Q: The target is a rhodanese-like domain-containing protein from Gammaproteobacteria.

Target sequence: MLKSVSDLVAEARAHLRCVDAATALAEIKDNGGTIIDVRELVEVHNLAAPRSLHIPRGILEMKLPEVVSDADHPLYVHCATGGRATLAAQQLQKLGYTQVAVVTCPVARVKEEQELFGD

Starting nanobody, numbered sequentially: QVQLVESGGRLVQTGGSLRLSCAASGDTRGVYEMGWFRQAPGKEREFVAAISKVVGTTYYADSVAGRFTISRDNAKNTVALQMNSLKPEDTAIYYCAAISVRSRYGRYAYWGQGTQVTVSS

Here is the predicted structure of the unmutated complex.
Amino acid sequence: MLKSVSDLVAEARAHLRCVDAATALAEIKDNGGTIIDVRELVEVHNLAAPRSLHIPRGILEMKLPEVVSDADHPLYVHCATGGRATLAAQQLQKLGYTQVAVVTCPVARVKEEQELFGD
Amino acid sequence: QVQLVESGGRLVQTGGSLRLSCAASGDTRGVYEMGWFRQAPGKEREFVAAISKVVGTTYYADSVAGRFTISRDNAKNTVALQMNSLKPEDTAIYYCAAISVRSRYGRYAYWGQGTQVTVSS
């Protein structure tokens, strides 16, 4: 019998820090961390989160170390609603990143907070 | 530190085309997005276009969508802005800008000196 996706996400979140978009961007202002969008390209074209580092989930582990080589660099992962971001964050912890948080807000809220953050 | 140098700005006629280039140098390893802003006389600086250096995702302001194309050459650490169907309202100083994972505030932290684009009627 297959495990439900919601159960899989809940299991992963038990070992992950989860924050909303406002908290994530406020922390980034202080710690210089990076917010990552793991959505597919077509989703980004439909509703952009332009200050996020966009890396589709399917290539995240292969690409992120090329840009963020410091294991202690704070990372904040979002997607459309938080499910894919949770599973992505779990893999980043396994890869060795020590400060990974999941942004659980809808991406529209992430975009709103990015706009308040400024250029 | 990252240094950005724009080139290619000049005078062109309405309906013409122009290609701008921006070269990045210095410690560019953490740069993940480069883009273009412009400032017309008496107006605030506005976003034009950006491209991810990681997967090539592009972003455009509504005012230039369909007319301008941003592209990258990661091997040379350059981005280019192809501007077609130019209008007098595209007249501005065009600035290259970059975001790095090393930026303190997650902002476009690095800026070029600008290149002047003038579109005559």

All structures and binding outcomes here are computed predictions, and none has been measured.

What do V31I and G106Q do together?

A: They are predicted to boost binding. In CDR1, I31 just grazes the target's V67. In CDR3, Q106 keeps glycine's backbone hydrogen bond to the target's R51, while its side chain adds a bond to that residue's backbone and packs against target I35 and R51. Glutamine's reach and amide probably help, though neither mutation is tested alone. This mutant becomes the current lead.

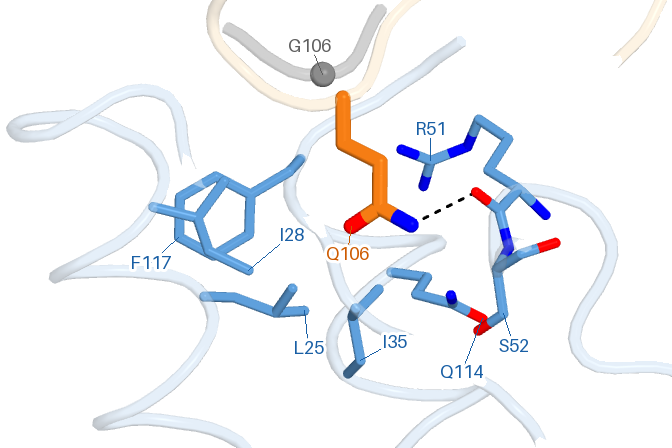
G106Q near target I35 and R51, with old side chains gray, new ones orange and target residues blue. Throughout, dashed lines are the polar contacts of just the one model drawn; the description keeps to bonds found in a majority of the models.

Q: What about I31L with Y32T, both in CDR1?

A: The pair is predicted to be deleterious, so the lead stays. L31 grazes target V67 much as isoleucine does. Y32 packs against target L53 and hydrogen-bonds to the backbone of target R51; the shorter threonine touches L53 and V67 but loses that bond.

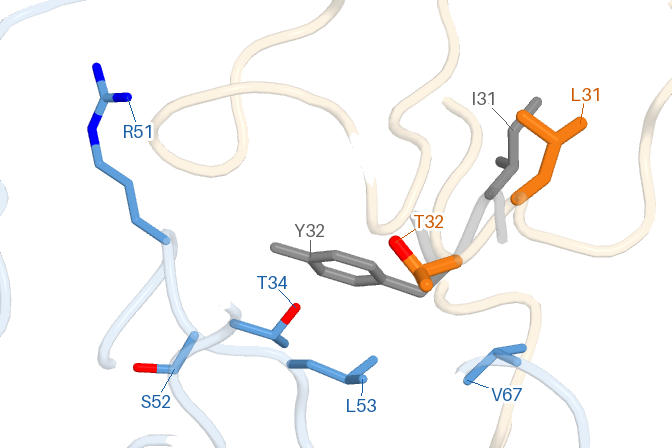
Y32T and I31L beside target R51, L53 and V67.

Q: And Y32Q alone?

A: It is predicted to diminish binding sharply. Glutamine keeps both the bond to target R51 and the contact with L53, although binder Q106 leaves target I35. The contacts hardly explain so large a drop; perhaps tyrosine's broad, rigid ring fills this spot better.

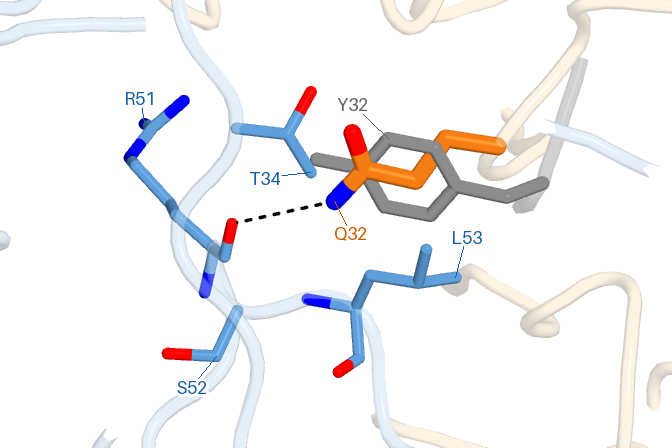
Y32Q with target R51 and L53.

Q: How does the CDR3 mutant with Q106G and R107E fare?

A: It is predicted to be strongly deleterious. Glycine gives up Q106's hydrogen bonds and packing. R107 bonds to the backbone of target F117 and lies against D119, whereas glutamate finds no steady partner. A negative charge plausibly suits the target's acidic C-terminus poorly, but either mutation could contribute.

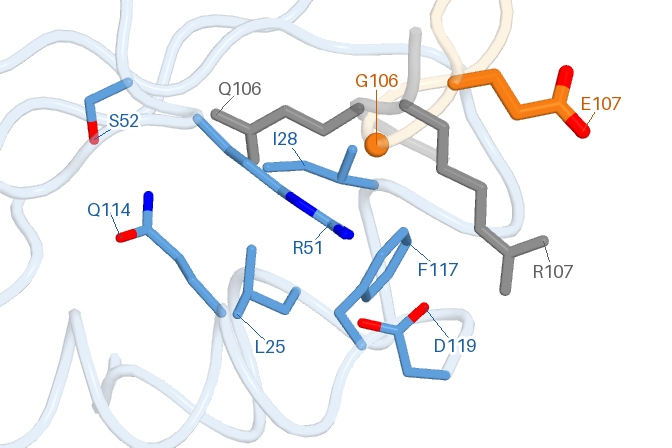
Q106G and R107E near target R51, F117 and D119.

Q: What happens with Y59S and R104E?

A: They are predicted to diminish binding greatly. In CDR2, Y59 covers target V44, A48 and P50, a nonpolar patch that serine no longer reaches. In CDR3, glutamate loses R104's hydrogen bond to the backbone of target D30. Their separate costs are unknown.

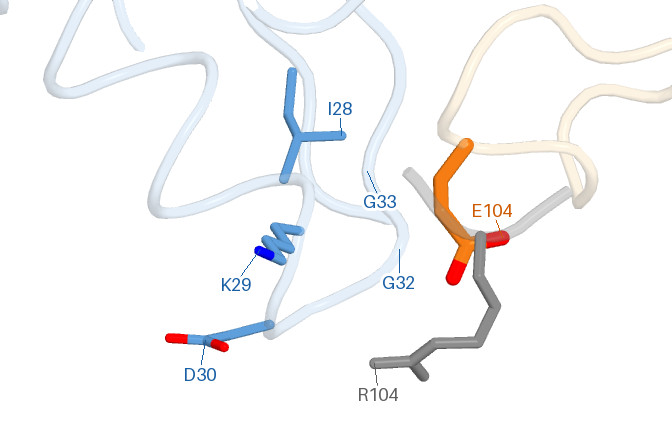
R104E near target K29 and D30.

Q: What does V55H do in CDR2?

A: This mutation is predicted to be highly deleterious. Valine nestles against target H54 and P56. Histidine bonds to the backbone of H54 instead, but the nanobody shifts, and its Y32 loses the bond to target R51. The larger, polar ring seems a poor fit.

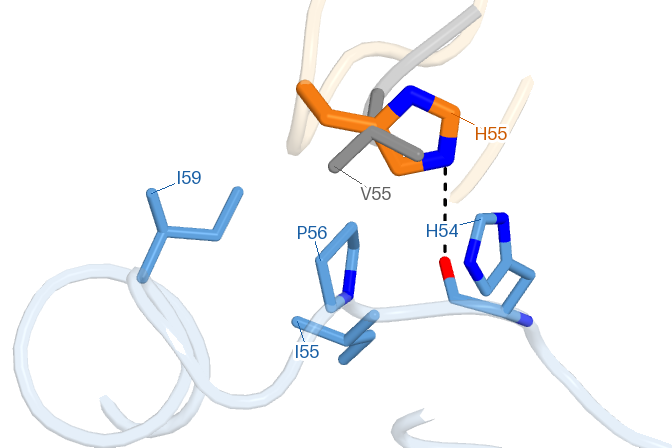
V55H beside target H54 and P56.

Q: And the nanobody's S52Q, also in CDR2?

A: It is predicted to be beneficial. Serine only brushes target H54, while glutamine hydrogen-bonds to the backbones of target S52 and H54 and packs against L53. Its length apparently brings the amide within reach of this exposed backbone. Binder R107 also gains contacts with target R51, Q114 and F117, although Q106 loses some of its own. The mutant is now the current lead.

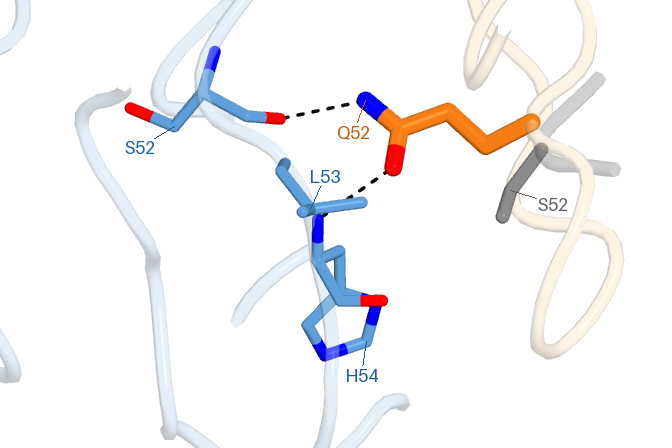
Binder S52Q along target S52, L53 and H54.

Q: What is the effect of Y105E in CDR3?

A: It is predicted to be neutral and is not carried forward. Tyrosine only skims target K29 and F117, so it likely has little to lose. Glutamate rests against the oppositely charged K29, and binder Q106 regains contacts as R107 sheds some.

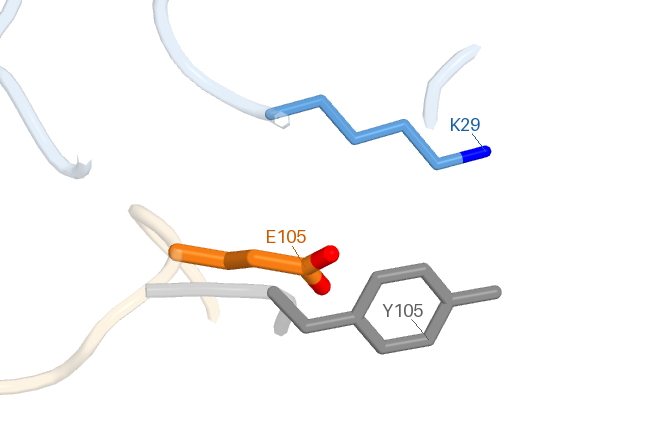
Y105E next to target K29.

Q: What about R29Y with V55T?

A: Together they are predicted to diminish binding severely. In CDR1, Y29 turns arginine's faint contacts into hydrogen bonds with the backbones of target P65, E66 and S69. T55 keeps valine's partners, target H54 and P56. However, binder Q52 leaves target L53, and R107 leaves target R51 and Q114. Those losses, or a hydroxyl in valine's place, may outweigh the new bonds.

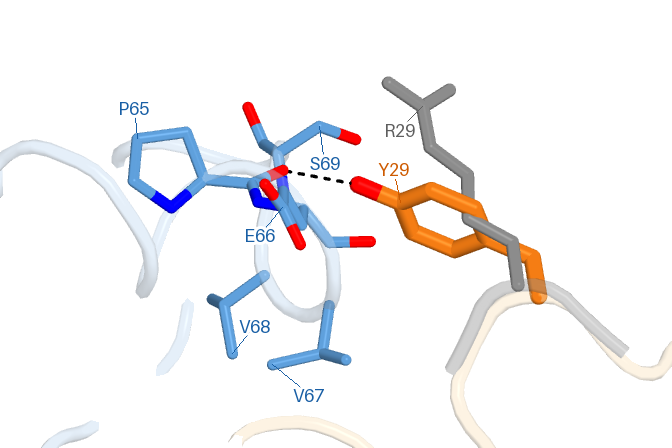
R29Y beside target P65, E66, V67 and S69.

Q: How do Y32V and Y105D compare with the lead?

A: The combination is predicted to be deleterious. V32 packs against target L53 and V67 but has no polar group to bond with R51. D105 loses even tyrosine's light contacts. Since position 105 tolerates glutamate, removing Y32 is the likelier cause.

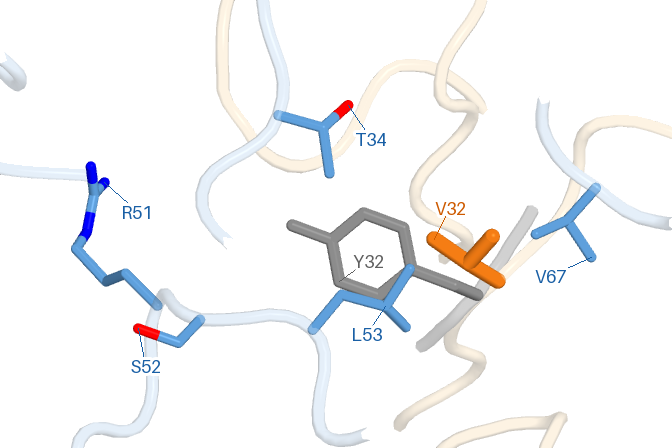
Y32V near target R51, L53 and V67.

Q: And G30R with Y105R?

A: These mutations are predicted to diminish binding. In CDR1, R30 only grazes target V67, as glycine does. R105 packs against target K29 and F117, bringing two positive charges close together. Repulsion may contribute, as may binder R107's lost contacts with target R51 and Q114.

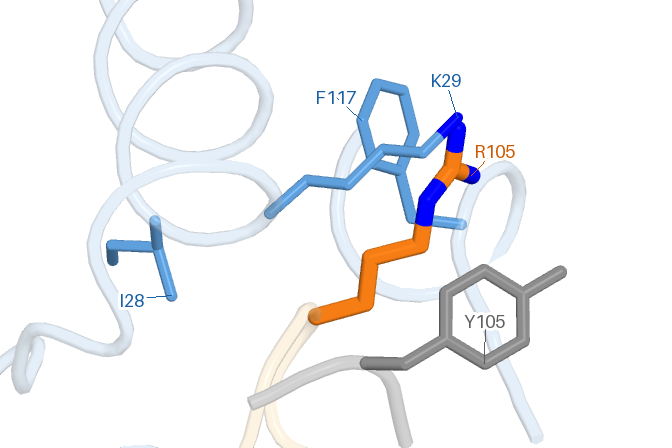
Y105R near target K29 and F117, with the old binder laid onto the new pose.

Q: What does V55F do?

A: It is predicted to be deleterious. Phenylalanine keeps target H54 and P56 and also reaches L41 and I59. Yet binder T57 loses target L41, and Y32 loses its bond to target R51, suggesting that the extra bulk unsettles other contacts.

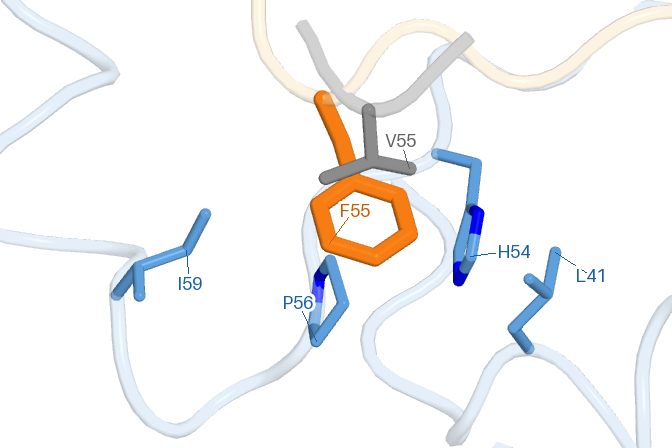
V55F among target L41, H54, P56 and I59.

Q: What comes of E33R with R107Q?

A: The mutant is predicted to diminish binding substantially. In CDR1, R33 trades glutamate's faint contact with target R51 for packing and a hydrogen bond at target P50's backbone. Q107 only brushes target R51, F117 and D119, where arginine packs, and loses the bond to Q114. Arginine's length and charge probably matter at 107, though E33R also puts a positive charge near target R51.

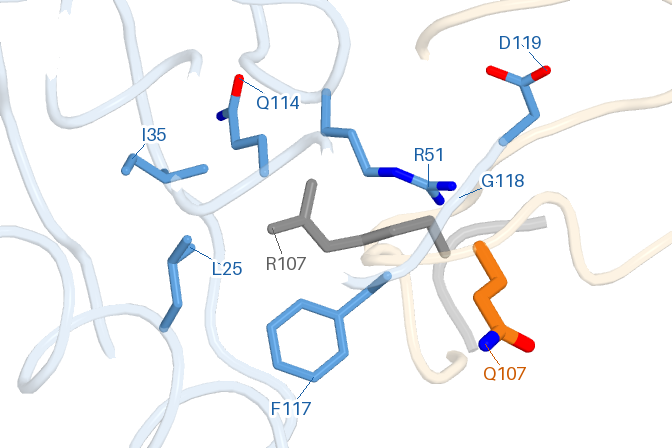
R107Q near target R51, Q114, F117 and D119.

Q: What about Q52S with Y105W?

A: This pairing is predicted to be deleterious. W105 gains packing on target K29 and a bond to its backbone. Serine, however, loses all of binder Q52's contacts with target S52, L53 and H54, and binder R107 loses several too. Undoing S52Q could well explain the result.

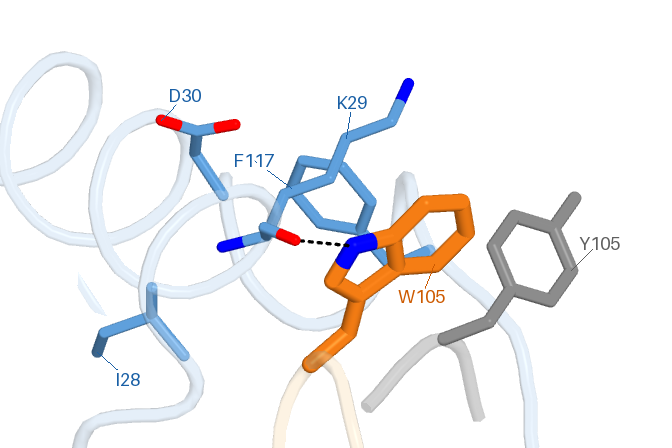
Y105W beside target K29, with the old binder laid onto the new pose.

Q: And I99Y in CDR3?

A: It is predicted to be markedly deleterious. Isoleucine packs against target R51, while tyrosine makes no steady contact. Binder Y32 and R107 also lose their bonds to target R51 and Q114, respectively, so the ring may disturb the surrounding loops.

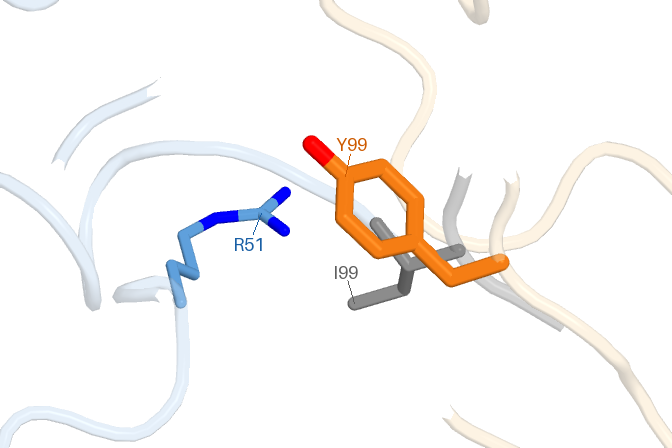
I99Y near target R51.

Q: How do Y32N and Q106L fare?

A: They are predicted to diminish binding steeply. Q106 only skims target D119 in the current lead, whereas leucine packs against target I28, I35, R51 and F117 and bonds to R51 through its backbone. But N32 loses tyrosine's bond to R51 and hardly reaches target L53, and binder I99 and R107 both leave R51. The added packing apparently cannot compensate.

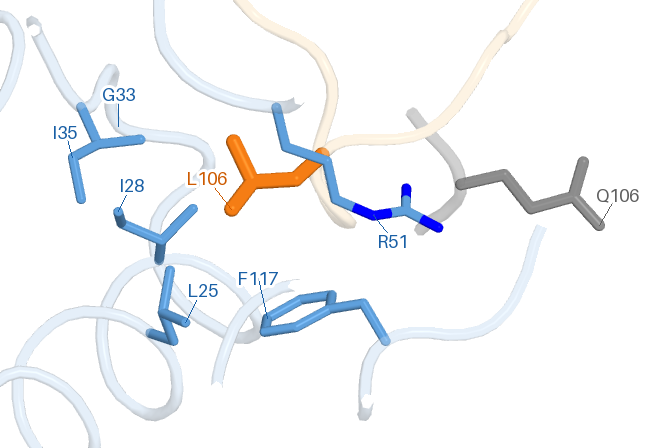
Q106L among target I28, I35, R51 and F117, with the old binder laid onto the new pose.

Q: Which design is best overall?

A: The one carrying V31I, S52Q and G106Q. It is predicted to bind far better than the starting nanobody, with a confidently modelled interface.

Final sequence: QVQLVESGGRLVQTGGSLRLSCAASGDTRGIYEMGWFRQAPGKEREFVAAIQKVVGTTYYADSVAGRFTISRDNAKNTVALQMNSLKPEDTAIYYCAAISVRSRYQRYAYWGQGTQVTVSS

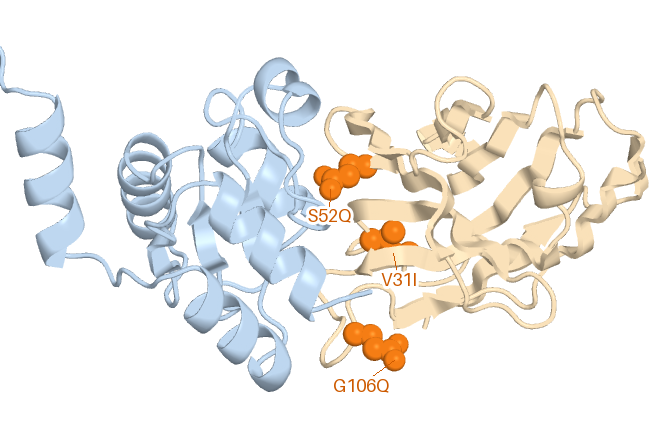
The final complex, with the target pale blue, the binder pale orange and side chains that differ from the start as orange spheres.

Q: What does this target want from a binder?

A: The predictions favor hydrogen bonds to the target's backbone from R51 to H54, supported by well-fitted packing. On the binder, that means tyrosine at 32, which every replacement mutant fails to match, and glutamine's long amide at 52. They also favor compact, nonpolar V55 against target H54 and P56, and I99 against target R51.

Evidence from paired mutations supports binder R107 at the target's acidic C-terminus and Y59 over target V44 and A48. I31 and Q106 help as a pair, though their final contacts are light, and position 105 tolerates glutamate.

The predictions argue against rings at binder positions 55 and 99, and probably against a positive charge beside target K29. New contacts tend not to pay when they cost those around target R51.